The target is a helix-turn-helix transcriptional regulator from Spirosomataceae, possibly a single domain of the full protein. Its site is a stretch of helical surface and adjoining loops, where charged and polar side chains lie beside hydrophobic ones.

Target sequence: MTQLKLTRREQEVLRLIFKEMTTMQIAEELGIKVSTVETHRRNLFRKAGVRSSIGLVKEALRQGF

The binder is an antibody Fv, with heavy (HC) and light (LC) chains each numbered sequentially.

Starting design: VH: QVQLQQSGPRLVRPSQTLSLTCAISGDSVSSSNYWWNWIRQSPSRGLEWLGYTVLFGRWINDYAVSVKSRITVNPDTSRNQFTLQLNSVTPEDTALYYCARDGLSGYFDYWGQGTLVTVSS VL: QSALTQPASVSGSPGQSITISCTGTSSDIGNGNVVSWYQQHPDKAPKVLLYYVSKRASGVSSRFSGSKSGNTASLTISGLQAEDQADYHCSSYAGSDLLVFGGGTKLTVL

Modelled complex:
């Protein structure tokens, strides 16, 4: 099991996913484009080995997030 | 009111380790809302972000590429502080060092008072 | 070696408006909205003026405004006052998720 190594932006996005924010809400909160948020979400999914936000939350909680 | 109070030696010899401490009052180093950073300033380089520590699930660090091989930033929850260690210093590490807090808005809202560190024989 | 380019100095007279530029790349400035501006008086730590390009931090005068166009962010100070004489720094989150600063601009009020 590989420990997630998160960039600063990935940490910010993951926190806001835990708050159940949509991609558009995350973009507004962080002051970045929706497409940029989608890139961070894809990177998070890849790093966690998951395909969905539900999967991401489950894996992050398993790792102690 | 949040305050960041710095301490540490002001003169370090080349090849030694620069160590600085930032004590936090009015907030917790363990706050999941904030990153705890070190930034330095010199006439030749201006402001330069060095790295941070943050508690988010676990203690997470990230460092600027220019110092990544030599830097460590550590929290100390029992004393509510965090430290900078920069190994193998050269005169190019002479700078005014600041600790600073930032959050999701991406700006540094509280800064320490600064510590001028001279690296010299 | 700053990643963002600022003019080394600018000057103005009391009551005038001045603009300080901060130029980066599309990954630094152009595609993002996370640009901050700091004011730094001699022997003091920087103090945030603006974040998210144009939002004023709490307690900051409306004389300070920000904008961006393309890869350049701008800080405009209207109604210039003697106490505005300071160094001004821009910052942005680069595409690599690392914070970068401009080289700084010394504002002289004549």
């Amino acid at each position: 099991m590989t420990q997630l190594k998160l960039t600063r932006r990935e940490q910010e996005v993951l926190r806001l996913i835990f708050k159940e924010m949509t991609t558009m809400q995350i973009a507004e909160e962080l002051g970045i484009k929706v497409s940029t948020v989608e890139t961070h979400r894809r990177n998070l999914f890849r790093k966690a080995g998951v395909r969905s936000s539900i999967g991401l939350v489950k894996e992050a909680l398993r790792q102690g997030f | 009111q949040v305050q960041l109070q710095q301490s540490g030696p002001r003169l370090v010899r080349p090849s030694q380790t620069l160590s600085l401490t930032c004590a936090i009052s009015g907030d917790s180093v363990s706050s999941s809302n904030y990153w705890w950073n070190w930034i330095r300033q010199s006439p030749s380089r201006g402001l330069e972000w060095l790295g941070y520590t943050v508690l988010f699930g676990r203690w997470i660090n990230d460092y600027a590429v220019s110092v990544k091989s030599r830097i460590t930033v550590n929290p100390d929850t029992s004393r509510n502080q965090f430290t900078l260690q920069l190994n193998s210093v050269t005169p190019e590490d002479t700078a005014l060092y600041y600790c600073a807090r930032d959050g999701l808005s991406g700006y540094f809202d509280y800064w320490g008072q600064g510590t001028l560190v001279t690296v010299s024989s | 070696q700053s990643a963002l380019t600022q003019p080394a100095s600018v000057s103005g007279s009391p009551g005038q408006s001045i603009t300080i530029s901060c130029t980066g790349t599309s990954s630094d400035i152009g595609n993002g909205n996370v640009v901050s501006w700091y004011q730094q008086h001699p022997d003091k730590a920087p103090k945030v003026l603006l974040y998210y390009v144009s939002k004023r931090a709490s307690g900051v005068s409306s004389r300070f405004s920000g904008s961006k166009s393309g890869n350049t962010a701008s800080l405009t100070i209207s109604g210039l006052q003697a106490e505005d004489q300071a160094d001004y720094h821009c910052s942005s989150y680069a595409g690599s998720d690392l914070l970068v600063f401009g080289g700084g601009t010394k504002l002289t009020v004549l």

Binder residues carry a chain label, and residues without one belong to the target. All structures here are computer-generated, and the effects on binding are predicted from them, not measured.

HC F56E, applied to the starting design, yields a far looser binder in prediction. HC F56, in CDR-H2, rests against Q11, L14, R15 and F65, whereas the glutamate variant cannot be placed reliably. A carboxylate might seem a match for R15, but it is probably a poor substitute for an aromatic ring beside L14 and F65. The starting design remains the running best.

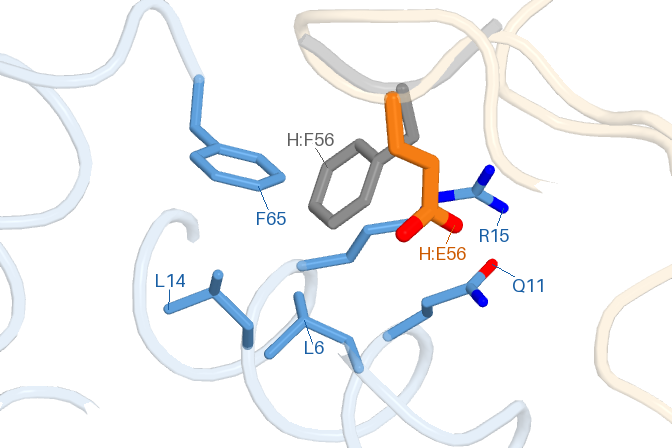
HC F56E is laid onto the earlier pose near L6, Q11, L14, R15 and F65, with the old side chain gray, the new one orange and target residues blue. These views use one predicted model apiece and draw its polar contacts as dashes; the discussion ignores those that don't recur across predictions.

After HC W35Q, the predicted affinity is much lower. This CDR-H1 tryptophan lies against R8, E12 and R15 and hydrogen-bonds to Q11. The candidate has no dependable pose, so the explanation is an inference: glutamine can still donate a hydrogen bond, but lacks the broad face on which long, charged side chains can rest.

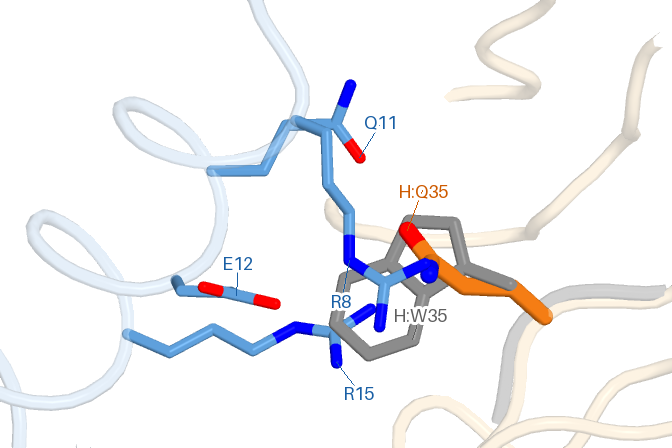
HC W35Q is overlaid on the earlier pose beside R8, Q11, E12 and R15.

With HC I60T, binding drops, per model. The CDR-H2 isoleucine sits against Q11, and the placement of the threonine variant is uncertain. Threonine keeps the branched shape but is shorter and more polar, and may cover Q11 less well.

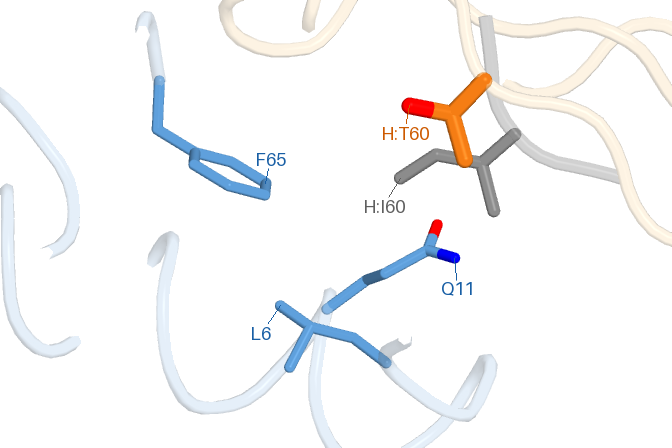
HC I60T is shown with L6, Q11 and F65.

As modelled, HC W35A + LC N31G is a large loss for binding. Alanine removes the ring that meets R8, Q11, E12 and R15, while glycine removes a CDR-L1 side chain that only grazes K33. No clear pose emerges. The tryptophan has more to lose, but this candidate alone cannot divide the blame.

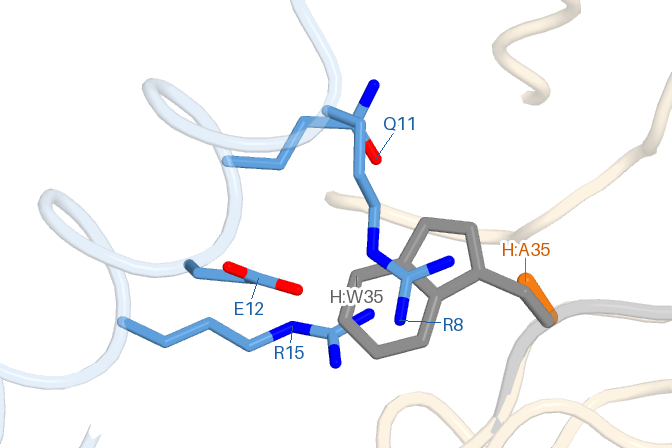
HC W35A is set onto the earlier pose among R8, Q11, E12 and R15.

The LC D97I variant is predicted to bind less tightly than the running best. LC D97, in CDR-L3, hydrogen-bonds to T7 and lies against T7 and R9. The new contacts are unresolved, but isoleucine offers neither a hydrogen-bond acceptor nor a negative charge near the arginine, which may account for the decline.

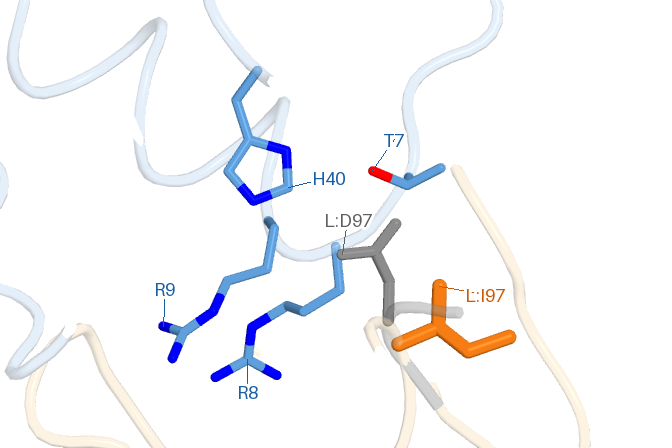
LC D97I appears with T7, R8, R9 and H40.

The single swap HC W35A is expected to show far weaker binding than the running best. Again the complex has no settled geometry. A methyl group presumably cannot replace the indole's packing or its hydrogen bond to Q11, and this swap is enough to cause a large predicted loss without LC N31G.

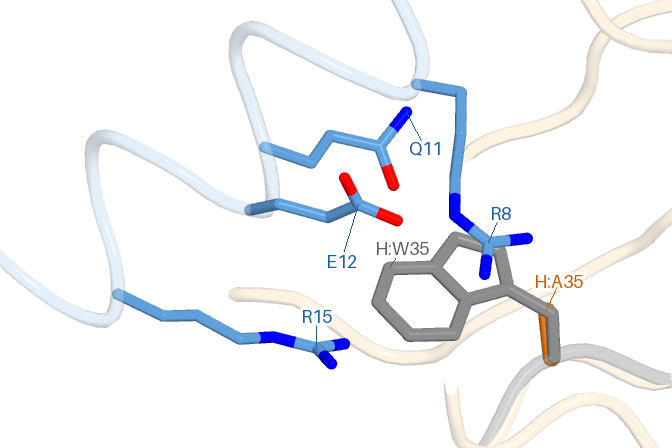
HC W35A is superimposed on the earlier pose with R8, Q11, E12 and R15.

HC V54H yields a tighter binder in prediction. The CDR-H2 valine only brushes Q11 and R15, whereas histidine forms a hydrogen bond to R15. Nearby, HC R58 gains a hydrogen bond to the backbone of Q63, and HC W35 loses its packing against R15. A neutral imidazole can accept a hydrogen bond from arginine, which plausibly turns a passive position into a useful one. This candidate becomes the running best.

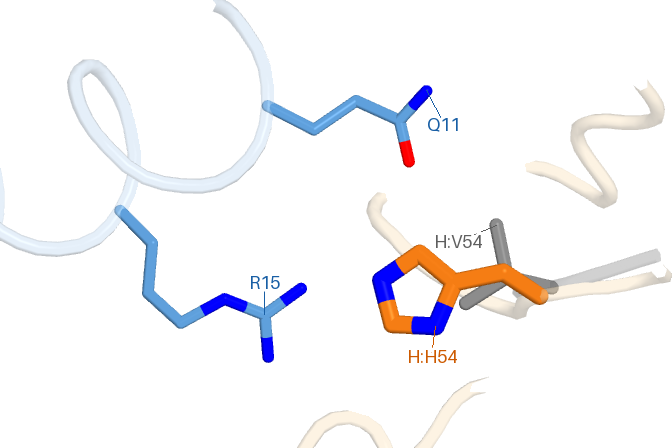
HC V54H is shown beside Q11 and R15.

After LC D97H, the computed affinity is lower. In the running best the aspartate simply rests against T7, and histidine does the same, but LC N33 loses both its packing and its backbone hydrogen bond with G31. Since isoleucine also fares worse here, a small acidic group near R9 may be what the position prefers.

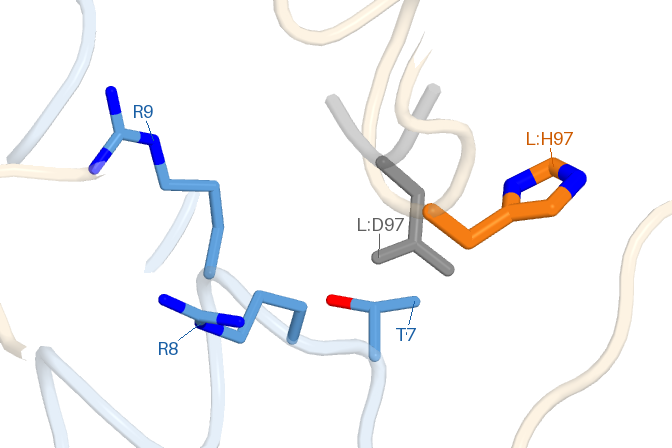
LC D97H is drawn with T7, R8 and R9.

With HC G57W, binding drops sharply, per model. This CDR-H2 glycine makes glancing contact with G64 and F65, and the tryptophan variant finds no reliable fit. There may be no room for an indole, or the loop may need a backbone conformation that favors glycine.

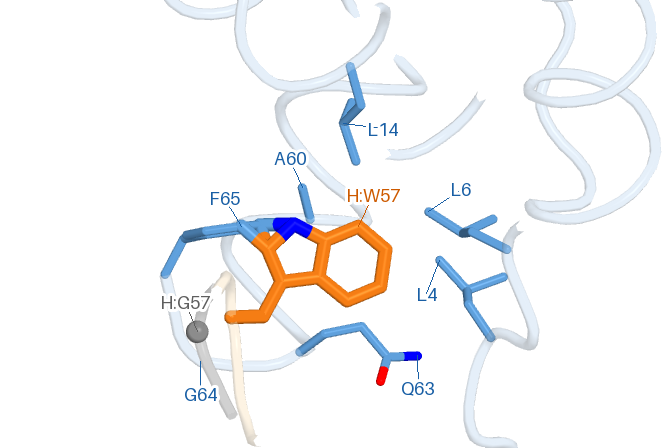
HC G57W appears among L4, L6, L14, A60, Q63, G64 and F65.

As modelled, HC S31N + HC H54R is a large loss for binding. HC S31, in CDR-H1, has no consistent contact with the target, while HC H54 hydrogen-bonds to R15. The new arrangement is uncertain. Arginine would replace a possible acceptor with a positive charge next to R15, a plausible penalty, although neither swap is tested alone.

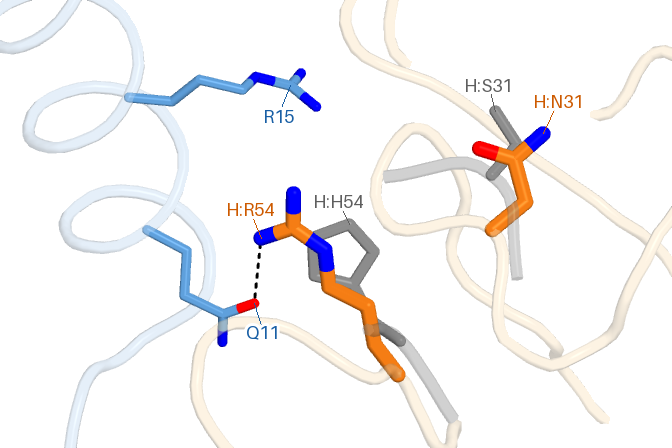
HC S31N + HC H54R is shown with Q11 and R15.

The HC D102F variant is predicted to bind much less tightly than the running best. HC D102, in CDR-H3, forms a salt bridge with R8. The candidate gives no trustworthy pose, but phenylalanine cannot make that bridge, and it probably leaves the arginine at the interface without its countercharge.

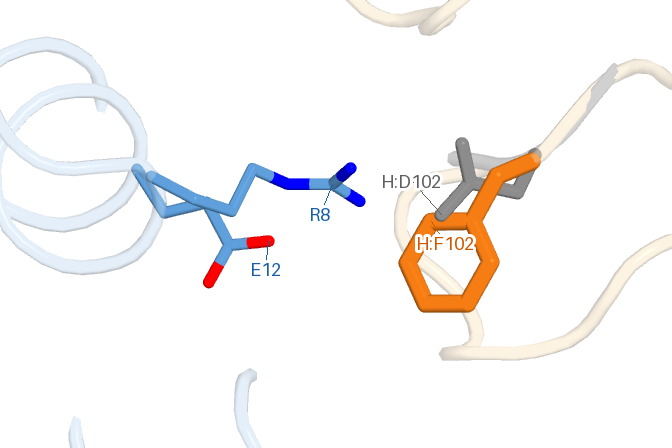
HC D102F is laid onto the earlier pose near R8 and E12.

HC W35A, now made alongside HC H54, is expected to show far weaker binding than the running best. Here the tryptophan no longer packs against R15, but still covers R8 and E12 and hydrogen-bonds to Q11. The alanine variant again lacks a clear pose, suggesting that the histidine cannot make up for these contacts.

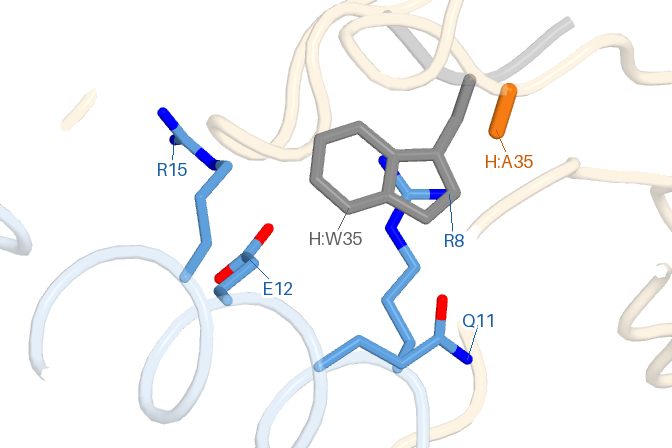
HC W35A is drawn with R8, Q11, E12 and R15.

HC F56E, applied to this same background, yields a far looser binder in prediction. The ring still lies against Q11, L14, R15 and F65, and the glutamate variant again has no well-defined placement. The agreement between backgrounds supports a need for hydrophobic bulk here.

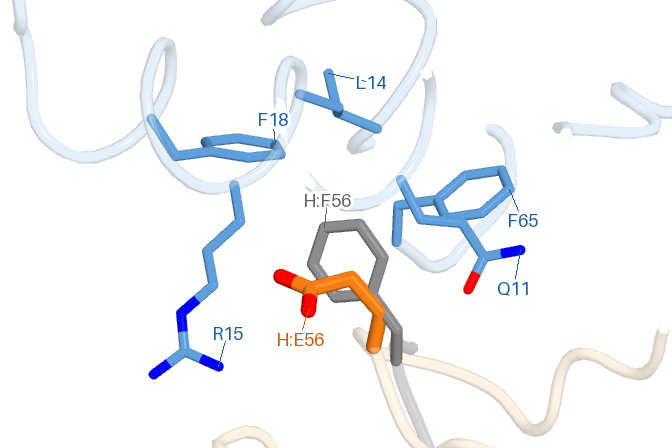
HC F56E is shown among Q11, L14, R15, F18 and F65.

After HC D102M, the predicted affinity is much lower. The salt bridge to R8 is no longer possible, and the resulting pose is in doubt. Flexible methionine fares poorly just as bulky phenylalanine does, which points to the missing carboxylate more than to crowding.

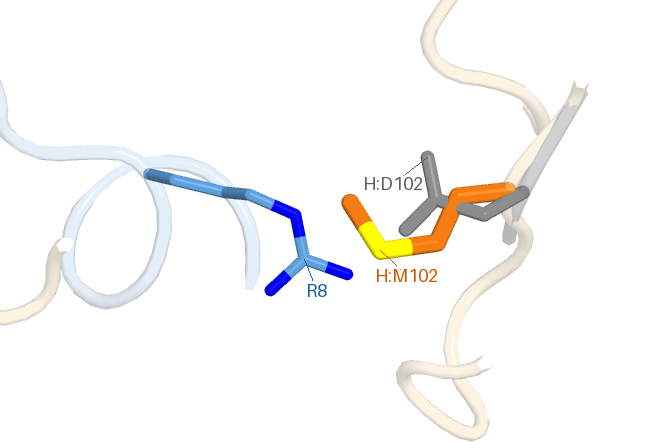
HC D102M appears beside R8.

With HC Y52L, binding drops steeply, per model. This CDR-H2 tyrosine leans on R8 and hydrogen-bonds to Q11. The contacts of leucine cannot be established, but it has no hydroxyl and less reach, so it probably fills neither role well.

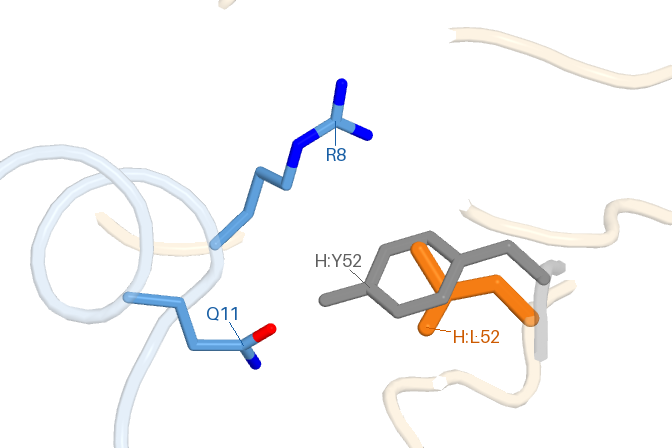
HC Y52L is shown with R8 and Q11.

As modelled, LC N31D + LC V34A is a gain for binding. Both positions lie in CDR-L1. In the running best, LC N31 hydrogen-bonds to K33, whereas the aspartate only skims K33 and T36. LC V34 lightly touches R9, L30, G31 and I32, and alanine keeps only the light touch on R9. HC Y52 also loses its packing against R8.

These contacts do not explain the gain. Attraction between aspartate and K33, or extra room left by alanine, could contribute, but neither swap is isolated. Both are carried into the running best.

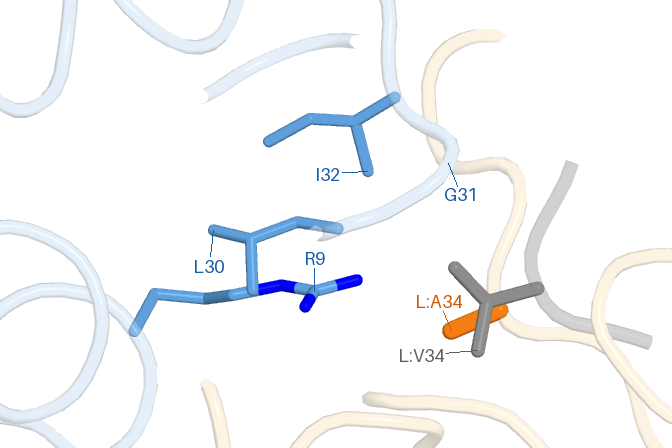
LC V34A is drawn with R9, L30, G31 and I32.

The HC L104I variant is predicted to bind less tightly than the running best. The CDR-H3 leucine lies against E12, while isoleucine reaches L16 and L30 as well, so the contacts alone would suggest the opposite result. Branching close to the backbone may suit the loop less well. Leucine stays.

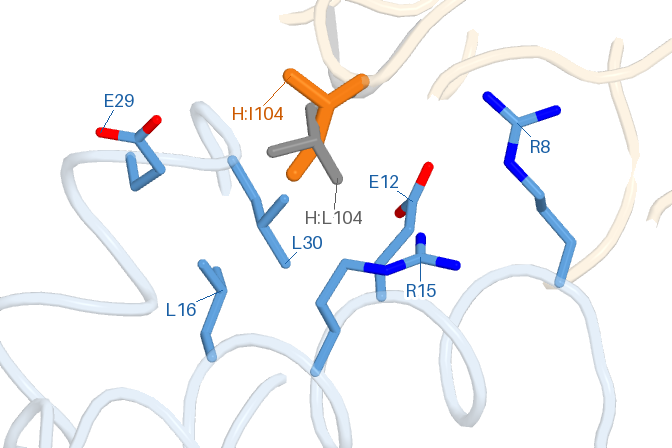
HC L104I appears among R8, E12, R15, L16, E29 and L30.

The LC Y93L variant is expected to show stronger binding than the running best. The CDR-L3 tyrosine packs against R8 and R9 and hydrogen-bonds to R8; leucine keeps the packing and gives up the bond. Meanwhile HC L104 gains contact with E29, and HC S105 hydrogen-bonds to R9 and, through its own backbone, to E12. The smaller side chain may let CDR-H3 settle closer to the target. This swap is kept.

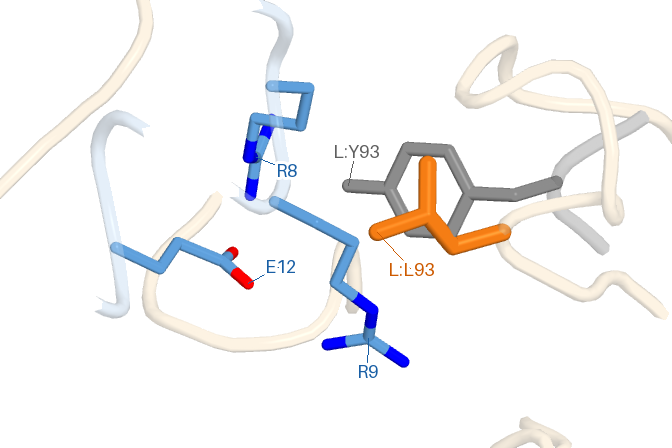
LC Y93L is shown with R8, R9 and E12.

The best design overall carries HC V54H + LC N31D + LC V34A + LC Y93L. Its interface is modelled with confidence, and it is predicted to bind far better than the starting design.

Final design: VH: QVQLQQSGPRLVRPSQTLSLTCAISGDSVSSSNYWWNWIRQSPSRGLEWLGYTHLFGRWINDYAVSVKSRITVNPDTSRNQFTLQLNSVTPEDTALYYCARDGLSGYFDYWGQGTLVTVSS VL: QSALTQPASVSGSPGQSITISCTGTSSDIGDGNAVSWYQQHPDKAPKVLLYYVSKRASGVSSRFSGSKSGNTASLTISGLQAEDQADYHCSSLAGSDLLVFGGGTKLTVL

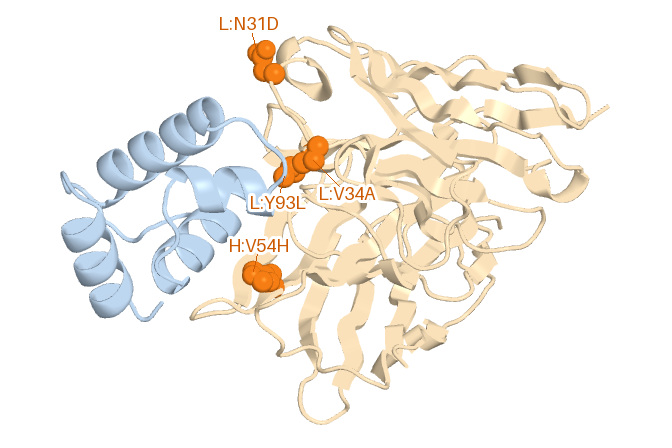
The whole final complex is shown with the target pale blue, the binder pale orange and the side chains that differ from the start as orange spheres.

Against this target, the predictions favor a binder that surrounds R8 and Q11. That means an acidic side chain at HC D102 to pair with R8, and the aromatic rings of HC W35 and HC Y52 to pack against R8 while hydrogen-bonding to Q11. They also favor the hydrophobic ring of HC F56 against L6, L14, F18 and F65, the aliphatic cover of HC I60 over Q11, and a hydrogen-bond partner for R15 at HC H54.

Around this core, the preferred choices are aspartate at LC 97 beside T7 and R9, leucine over tyrosine at LC 93, and leucine over isoleucine at HC 104, with LC D31 and LC A34 supported only as a pair. The changes to avoid are stripping the heavy chain's contacting aromatic rings, removing the carboxylates near R8 and R9, placing a bulky residue at HC G57 and, less certainly, setting a positive charge against R15.